Researcher: The most distinctive residue of this site is an aspartate: an acid in a patch that is otherwise mostly greasy or small. The target is the bacterial YCII-related domain-containing protein, and the binder is an antibody Fv. What do we start from?

Modeller: From these two sequences, each chain numbered straight through from its first residue.

Target: MYFLVLLQLLPDAPADVPAHEPFIDSLIERHLVLLGGGFGSEPVDGVIGGYLLHVTDQAQAEAIVATDPYLTSGACTATITHWDLVGIDREAIDHDFD

Starting binder: VH: EVQLVESGGGLVKPGGSLKLSCTASGFTVRSNLMSWVRQTPEKRLEWVAFIIALSSITYYPDTVKGRFTISRDNAENTLYLQMSSLKSEDTAIYYCARNLISSRAYWGLGTTLTVSS VL: DIQMTQSPSSLSASLGGRVTITCKASQDVYNLLAWYQHKPGKGPRLLIHYASTLQPGIPSRFSGSGSGRDYSFSISNLEPEDVATYYCLQAFGGYSFGAGTKLELK

Backbone model:
Amino acid sequence: MYFLVLLQLLPDAPADVPAHEPFIDSLIERHLVLLGGGFGSEPVDGVIGGYLLHVTDQAQAEAIVATDPYLTSGACTATITHWDLVGIDREAIDHDFD
Amino acid sequence: EVQLVESGGGLVKPGGSLKLSCTASGFTVRSNLMSWVRQTPEKRLEWVAFIIALSSITYYPDTVKGRFTISRDNAENTLYLQMSSLKSEDTAIYYCARNLISSRAYWGLGTTLTVSS
Amino acid sequence: DIQMTQSPSSLSASLGGRVTITCKASQDVYNLLAWYQHKPGKGPRLLIHYASTLQPGIPSRFSGSGSGRDYSFSISNLEPEDVATYYCLQAFGGYSFGAGTKLELK
């Protein structure tokens, strides 16, 4: 199953938010994430980015998200939305725009 | 000023249930990561539950999963820990806390649960 | 689960002295590590967050250092109010506390 995780920065977020890349790298290593990233534009309602999980069910998605350092630090909250994945283009990842 | 006041501790027999409360002031429980942490008689600190700000996402260690439920009442600005199927090893002082690892960390004074025959 | 091995389990030291407490994590915790002081009848008090950053209002005689798996906490110029139990906490993968170090004065 696929779950879209969006990270929303809290108004009282600590100034010293932890590095996020090691957490995402651990998900990649376990093949639990399809993609992740930060938004390059002004956030809508404080949403700064997210990731797309590939897991067995909602409970597994929640358990993974609950260990995210952005959440355990108190910097962010998250939403988890089941996403019925209807298509993927693996070749687009390597597409070079000249 | 920030305050956290736990209540509802007491003496319970094994297999019993108890609900702890934690009333917050000076901030909103809804907008903060909130946790329950316990200190055992052996003076170990053990995290037992948290609930994510602005969300229904909760998390538990395996030792209490399925037996403990963290929740909040945003209108009363109160955090709860519902405990069931209690065991003697659940005997501890239970603390309510806001953020455990950041500069915003704050803890209550705790409430004592004793699980004994 | 990330396990924290805290050493020593107890310390005895003189006023004005210096003590050091260590925590070793079972894996890298990327400096998402805190040091707590706990006295009976009070809530735990955060002293240091993110391995080395002092909380506001904490005296500079408290310090933290380390990276990766290996972290240290020191108190210099010991005072009577420093009698307490000290704990490390990691928050990189869930939450895990060290077993604690009881500090007493000679």
């Amino acid at each position: 199953m696929y779950f879209l995780v969006l990270l929303q920065l809290l108004p009282d977020a600590p100034a010293d938010v932890p590095a996020h890349e090691p957490f995402i790298d651990s998900l990649i290593e376990r093949h639990l994430v399809l993609l992740g990233g930060g938004f390059g534009s002004e956030p809508v309602d404080g949403v700064i980015g997210g990731y797309l999980l590939h897991v067995t069910d909602q409970a597994q998605a929640e358990a993974i998200v609950a260990t995210d350092p952005y959440l355990t630090s108190g910097a962010c909250t998250a939403t988890i939305t089941h996403w019925d994945l209807v298509g993927i283009d693996r070749e687009a990842i390597d597409h070079d725009f000249d | 000023e920030v305050q956290l006041v736990e209540s509802g501790g007491g003496l319970v027999k094994p297999g019993g249930s108890l609900k702890l409360s934690c009333t917050a002031s000076g901030f909103t429980v809804r907008s903060n990561l909130m946790s329950w942490v316990r200190q055992t008689p052996e003076k170990r600190l053990e995290w037992v539950a948290f609930i994510i700000a602005l969300s229904s996402i909760t998390y538990y260690p395996d030792t209490v999963k399925g037996r403990f439920t963290i929740s909040r009442d945003n209108a009363e600005n109160t955090l709860y820990l519902q405990m069931s199927s209690l065991k003697s090893e659940d005997t501890a002082i239970y603390y309510c806390a806001r953020n455990l690892i950041s500069s915003r960390a704050y803890w209550g004074l705790g409430t004592t649960l004793t699980v004994s025959s | 689960d990330i396990q924290m091995t805290q050493s020593p389990s107890s310390l005895s030291a003189s006023l004005g002295g210096r003590v050091t407490i260590t925590c070793k994590a079972s894996q890298d915790v990327y400096n998402l590590l805190a040091w707590y002081q706990h006295k009976p009848g009070k809530g735990p008090r955060l002293l240091i967050h993110y391995a080395s950053t002092l909380q506001p209002g904490i005296p500079s005689r408290f310090s933290g250092s380390g990276s990766g798996r290996d972290y240290s906490f020191s108190i210099s110029n010991l005072e009577p109010e420093d009698v307490a139990t000290y704990y490390c906490l990691q928050a990189f993968g869930g939450y895990s506390f060290g077993a604690g170090t009881k500090l007493e004065l000679k």

The aspartate is target D12, and heavy R104 forms a salt bridge with it in the starting model. Around it, heavy Y59 lies on target A63, A66 and T67, light F92 on P22, F23 and P69, and light Y95 hydrogen-bonds to the backbone of T72. Structures and binding outcomes here are all calculated; nothing has been measured.

Researcher: The starting design is the first parent. Characterise the predicted binding when heavy A to L at position 53, S to N at 55, I to N at 101 and R to K at 104 go in together.

Modeller: Severely impaired, by prediction. In the parent, A53 touches target L10 and its backbone hydrogen-bonds to T77, I101 sits on S73, and R104 pairs with D12. The variant has no reliable modelled placement, so its contacts can't explain the result or single out a substitution. The parent stays.

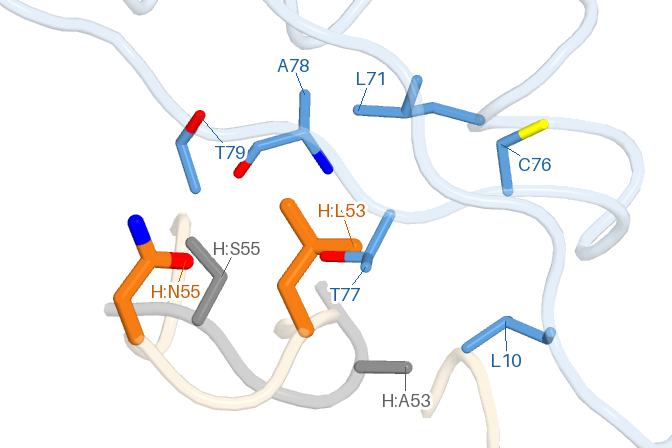
Old side chains are gray, new ones orange and target residues blue: heavy A to L at position 53 and S to N at 55, laid onto the earlier pose near L10, L71 and T77. Each close-up shows one of several predicted models, with close polar atoms joined by dashes; only those that persist from model to model count as bonds in the text.

Researcher: Do heavy A to P at position 53 and I to M at 101 enhance binding?

Modeller: Yes, binding is predicted to improve, and both substitutions enter the parent. P53 keeps the contact with target L10 and the backbone hydrogen bond to T77. M101 only grazes T72 and S73, and light Y50 now reaches P18. Proline's rigidity may help hold the loop, though the pair was never separated.

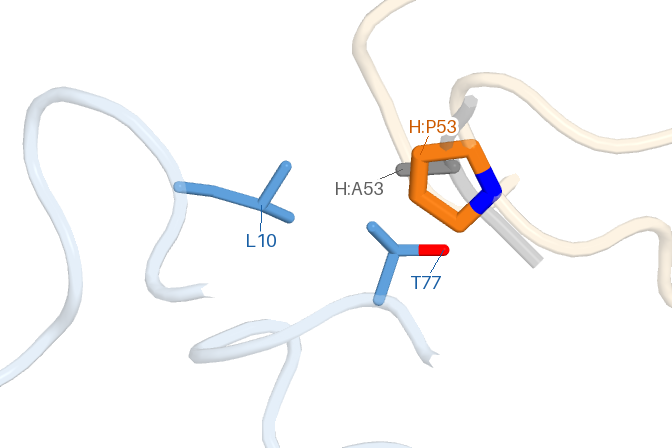
Heavy A to P at position 53, beside target L10 and T77.

Researcher: Next, heavy L to F at position 54, S to G at 55, Y to G at 59 and S to F at 102. Which is expected to bind more tightly, variant or parent?

Modeller: The parent, by a wide margin. F102 spreads from target P14 onto D12 and A13, but F54 loses T77, and G59 keeps only a light touch on A66 where Y59 covered A63, A66 and T67. Heavy I52 also comes away from L71 and T77. Glycine has no side chain to cover the helix, which probably contributes.

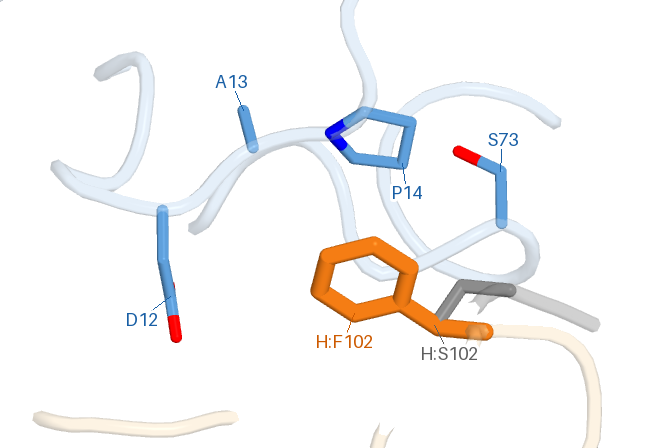
Heavy S to F at position 102, near target D12, A13, P14 and S73.

Researcher: Characterise heavy Y to I at position 59 and N to D at 99, with light G to W at 94 and Y to I at 95.

Modeller: Strongly impaired binding, as modelled. Heavy I59 retains only target A66, while D99 still just grazes G74. Light W94 gains T67, but I95 loses its hold on T72, including the hydrogen bond to its backbone. Heavy R104 also trades its salt bridge with D12 for a hydrogen bond to that residue's backbone. Isoleucine's side chain can't hydrogen-bond, a likely part of the loss at light 95. The parent is unchanged.

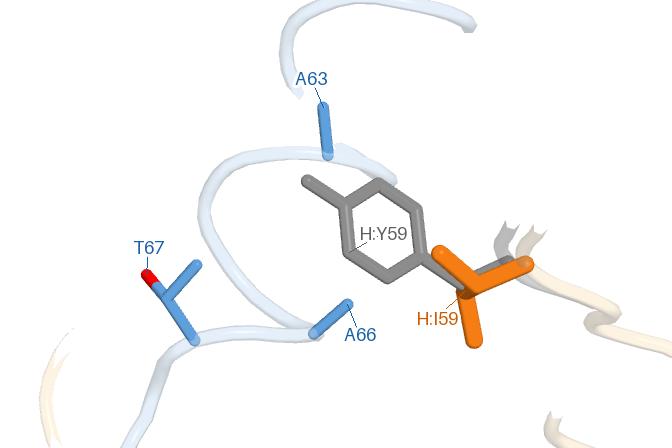
Heavy Y to I at position 59, over target A63, A66 and T67.

Researcher: Do heavy I to K at position 52 and P to I at 53, with light L to Y at 32 and G to K at 94, enhance binding?

Modeller: No, the prediction is a large drop. In the parent, heavy I52 lies against target L71 and T77, P53 against L10, and light L32 against P18 and P69; G94 is only near T67. The variant's pose is unreliable, so its new contacts are unknown. A charged lysine replacing I52 on a greasy surface may be one cause.

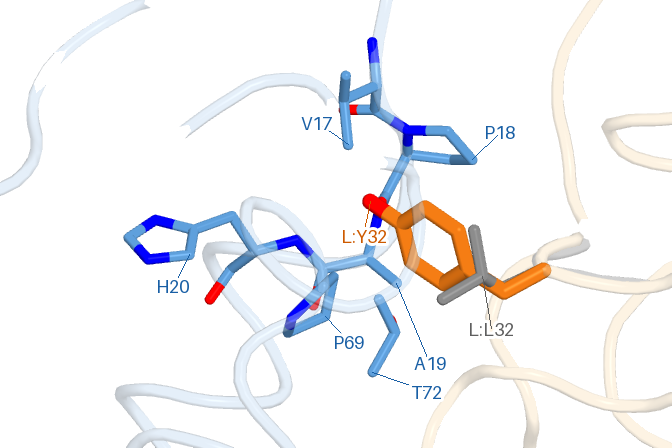
Light L to Y at position 32, laid onto the earlier pose near target P18, A19 and P69.

Researcher: Compare the parent with a variant carrying heavy F to L at position 50 and Y to L at 59, plus light Y to M at 30 and L to F at 32. Which is favored?

Modeller: The parent is predicted to bind better, by a plain margin. Heavy L50 gives up target A66 for a faint touch on T72, and L59 loses A63. Light M30 keeps P22 but not A19, while F32 keeps P18 and P69 and adds S73. Leucine is smaller than tyrosine, so weaker coverage at heavy 59 may matter.

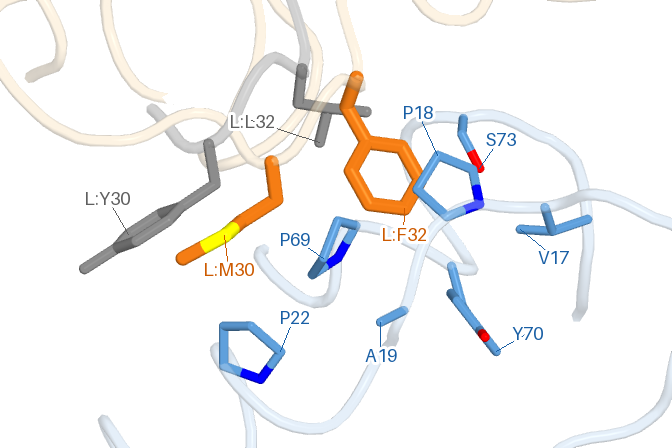
Light Y to M at position 30 and L to F at 32, around target P18, A19, P22, P69 and S73.

Researcher: Characterise heavy R to S at position 30 and S to P at 103, with light L to Y at 32 and T to G at 53.

Modeller: Improved binding, by prediction, and all four join the parent. Light Y32 keeps target P18 and P69, adds S73, and hydrogen-bonds through its side chain to the backbones of P18 and A19. Heavy P103 gains P14, S30 touches nothing, and light G53 comes near D16. Tyrosine's mix of ring and polar group plausibly suits this spot, but the trial doesn't isolate it.

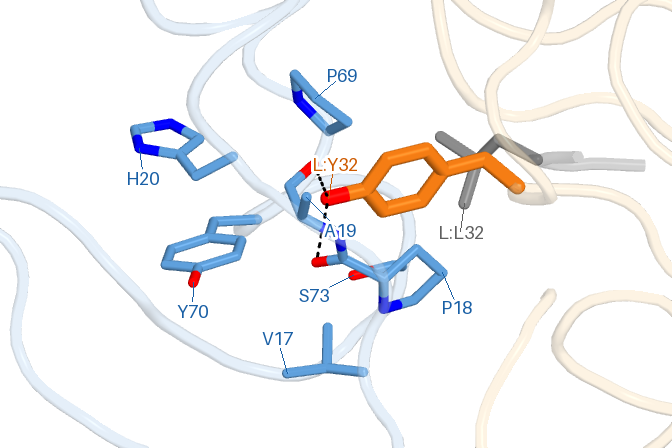
Light L to Y at position 32, among target P18, A19, P69 and S73.

Researcher: Does the variant with heavy P to V at position 53 and light F to D at 92 enhance binding?

Modeller: No, predicted binding is plainly reduced. Heavy V53 keeps the backbone hydrogen bond and contact with target T77, and also touches L10. Light D92 loses P22 and F23 and merely brushes P69 and T72. Putting a charge where a greasy ring sat is the likelier problem.

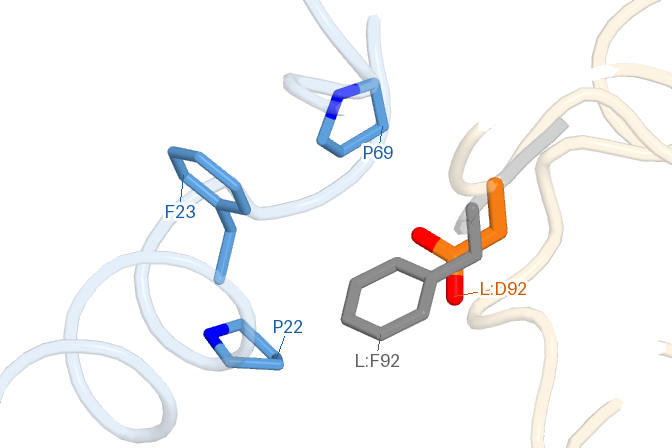
Light F to D at position 92, facing target P22, F23 and P69.

Researcher: Light Y to R at position 30 and Y to Q at 32: does this variant or the parent come out ahead?

Modeller: The parent, with a large predicted advantage. Light R30 keeps target P22 and gains a salt bridge with E29, yet Q32 holds only P69, losing P18, S73 and the hydrogen bonds to the backbones of P18 and A19. The whole pose shifts, and heavy P103 leaves P14. Glutamine lacks tyrosine's ring, which may explain some of the lost contact.

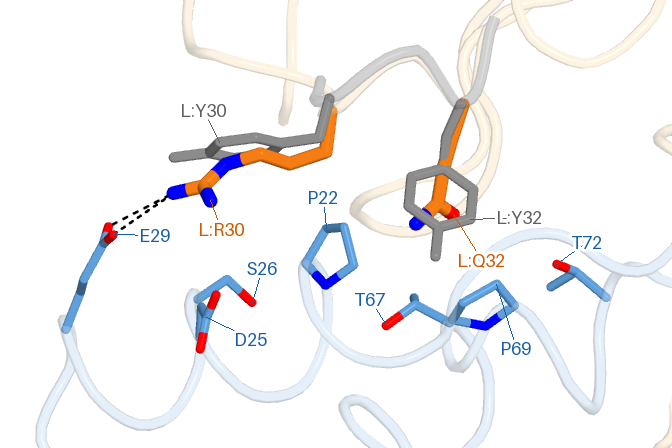
Light Y to R at position 30 and Y to Q at 32, with the old binder laid onto the new pose near target P22, E29 and P69.

Researcher: Characterise heavy I to F at position 52 with light Y to R at 32.

Modeller: Much weaker binding is predicted. The parent's heavy I52 rests on target A66 and L71, and light Y32 on P18, P69 and S73 with its two hydrogen bonds. No trustworthy pose emerges for the variant. Arginine's charge may suit the proline-rich surface under light 32 poorly, but the two substitutions can't be told apart.

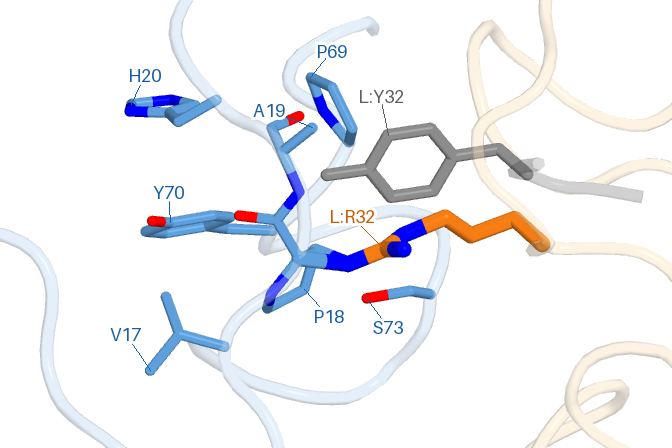
Light Y to R at position 32, near target P18, A19, P69 and S73.

Researcher: Do heavy S to R at position 102 and P to T at 103, with light N to H at 31 and A to G at 91, enhance binding?

Modeller: No, the model expects a large loss. Heavy R102 gains hydrogen bonds to the backbones of target D12 and G74 and lies on P14 and G74. Against that, T103 loses P14, and light G91 keeps its backbone hydrogen bond to T72 but not the packing there. Light H31 still meets P18. These contacts don't account for so big a drop.

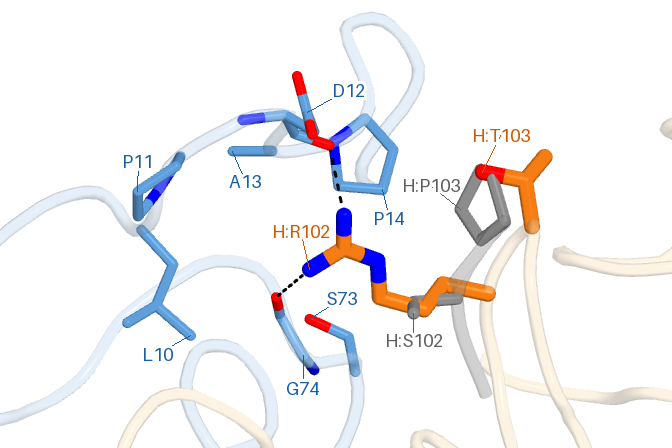
Heavy S to R at position 102 and P to T at 103, near target D12, P14, S73 and G74.

Researcher: Light N to G at position 31 and Y to L at 32: which is predicted to bind more tightly, variant or parent?

Modeller: The parent, by a plain margin. Light G31 barely reaches target P18. L32 still covers P18, A19 and P69 but loses S73 and both hydrogen bonds. Leucine's side chain can't form such bonds, a reasonable partial explanation.

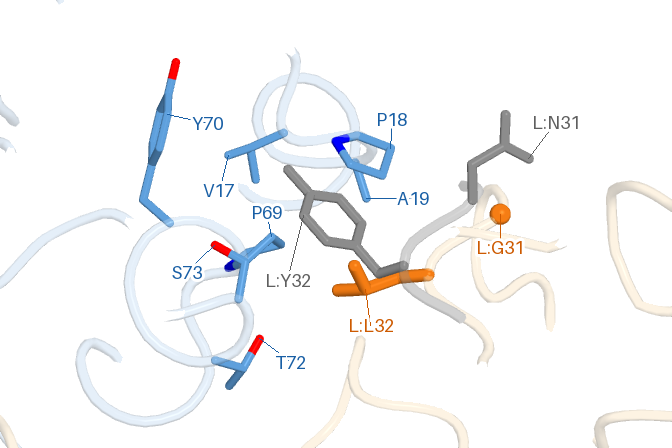
Light N to G at position 31 and Y to L at 32, beside target P18, A19, P69 and S73.

Researcher: Characterise heavy P to L at position 53 and I to R at 57, with light F to K at 92 and Y to N at 95.

Modeller: Binding is predicted to be badly impaired. The parent has heavy I57 on target E62 and I80, light F92 on P22, F23 and P69, and light Y95 on T72. The variant's placement is too uncertain to read. Lysine's charge in F92's greasy setting is one plausible cause among four changes.

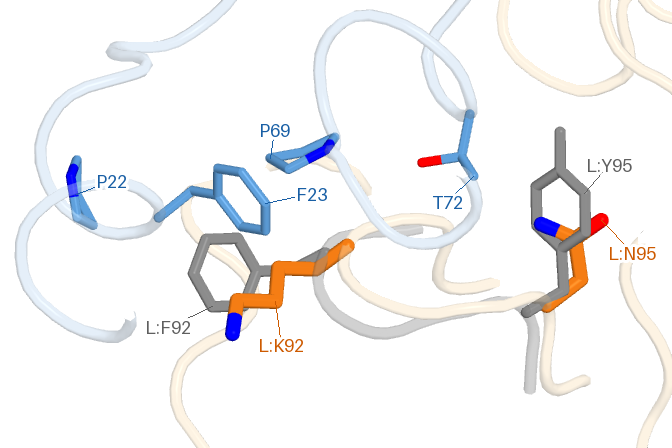
Light F to K at position 92 and Y to N at 95, laid onto the earlier pose near target P22, F23, P69 and T72.

Researcher: Do heavy P to Y at position 103 and R to Q at 104, with light Y to N at 32 and Y to F at 50, enhance binding?

Modeller: No, a large reduction is predicted. In the parent, heavy P103 meets target P14, R104 pairs with D12, and light Y50 spans P14 to P18 and hydrogen-bonds to the backbone of S73. The variant again lacks a dependable pose. Neutral glutamine can't form a salt bridge with D12, which may contribute.

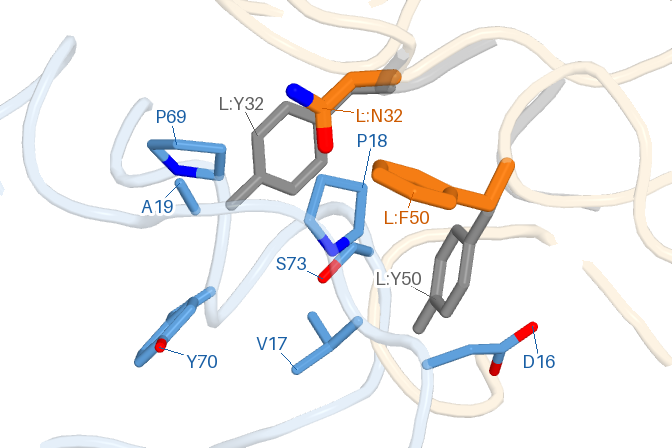
Light Y to N at position 32 and Y to F at 50, laid onto the earlier pose near target D16, P18, P69 and S73.

Researcher: Now heavy F to L at position 50 and I to V at 57, with light Y to F at 30 and G to D at 53. Variant or parent?

Modeller: The variant is predicted to bind better, and its four substitutions enter the parent. The contacts don't show why. Heavy L50 only skims target A66 and loses T72, V57 keeps E62 but loses I80, and light F30 stays on P22. Light D53 even puts a negative charge close to D16, normally unfavorable. Heavy L33 does gain L71.

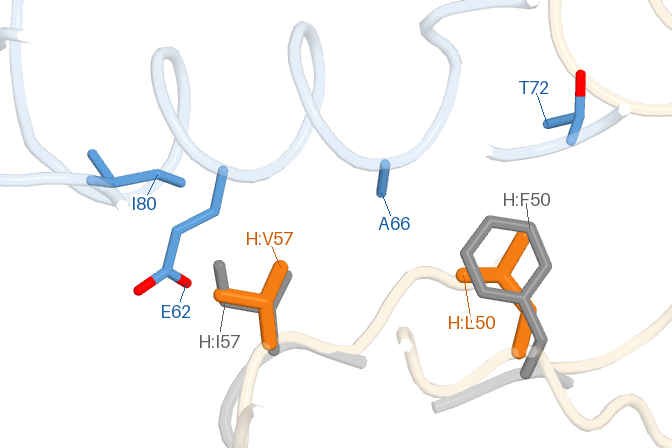
Heavy F to L at position 50 and I to V at 57, near target E62, A66, T72 and I80.

Researcher: Characterise heavy L to A at position 50, with light Y to L at 50, F to K at 92 and G to D at 94.

Modeller: Strongly impaired, according to the prediction. Light Y50 and F92 are broad contacts in the parent, whereas heavy L50 and light G94 only skim target A66 and T67. The variant has no dependable pose. Leucine at light 50 can't replace tyrosine's hydrogen bond to S73, one possible factor.

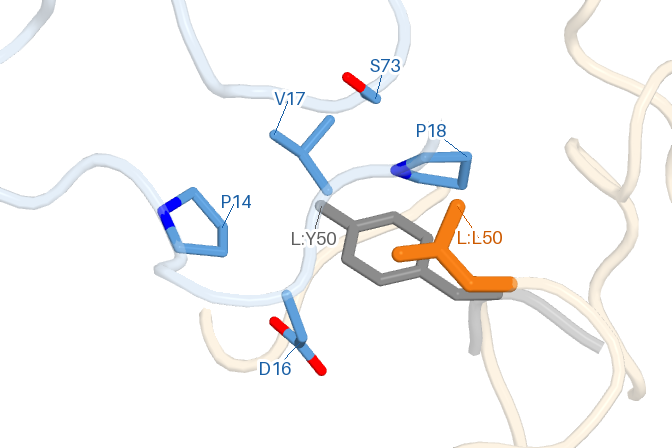
Light Y to L at position 50, laid onto the earlier pose near target P14, D16, V17, P18 and S73.

Researcher: Do heavy L to I at position 33 and L to W at 50, with light N to R at 31 and Y to T at 95, enhance binding?

Modeller: No, binding is predicted to fall sharply. Heavy I33 adds target L10, and W50 covers A66, L71 and T72. But light R31 only brushes P18, and T95 loses the hydrogen bond to T72's backbone and most of its contact. Heavy Y59 also leaves A63. Threonine is much smaller than tyrosine, a likely contributor at light 95.

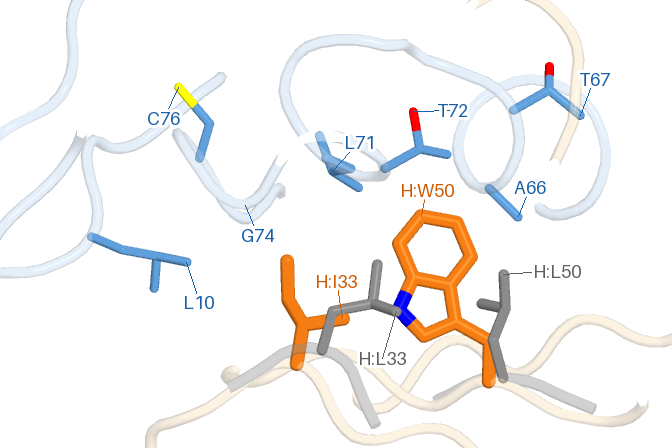
Heavy L to I at position 33 and L to W at 50, near target L10, A66, L71 and T72.

Researcher: So which design stands as the overall best?

Modeller: The parent that came from the trial with heavy L50 and V57 and light F30 and D53. It also carries heavy S30, P53, M101 and P103 and light Y32, and is predicted to bind far better than the start.

Best design: VH: EVQLVESGGGLVKPGGSLKLSCTASGFTVSSNLMSWVRQTPEKRLEWVALIIPLSSVTYYPDTVKGRFTISRDNAENTLYLQMSSLKSEDTAIYYCARNLMSPRAYWGLGTTLTVSS VL: DIQMTQSPSSLSASLGGRVTITCKASQDVFNYLAWYQHKPGKGPRLLIHYASDLQPGIPSRFSGSGSGRDYSFSISNLEPEDVATYYCLQAFGGYSFGAGTKLELK

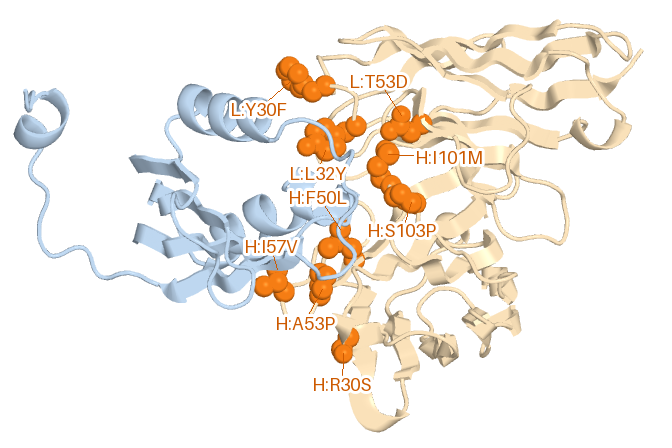
The whole complex, target pale blue and binder pale orange, with side chains that differ from the start as orange spheres.

Researcher: What does this target want from a binder?

Modeller: The predictions favor aromatic side chains at four positions. Heavy Y59 covers the helix at target A63, A66 and T67; glycine, isoleucine and leucine there all came in weaker variants. Light F92 needs to stay greasy against P22, F23 and P69, since variants with aspartate or lysine lost. Light Y95 serves T72, and light Y50 the stretch from P14 to P18 plus S73; no replacement tried at either appeared in a better design.

Light 32 favors tyrosine, which pairs ring contact with hydrogen bonds to P18 and A19, although one failed combination also contained it. Heavy R104 suits D12, and neither lysine nor glutamine appeared in an improved variant. Proline fits heavy 53, by L10 and T77, and heavy 103, by P14. Isoleucine is the safer choice at heavy 52.

Avoid charges against the greasy surface, and avoid shrinking the aromatic contacts. Extra contacts alone are no guarantee: heavy W50 and R102 both gained some in variants that lost. Heavy 50 remains unsettled, as leucine appeared in both a better and a worse variant, and light D53 near D16 deserves a separate check. Because every trial combined substitutions, these are leanings about positions, not proven single effects.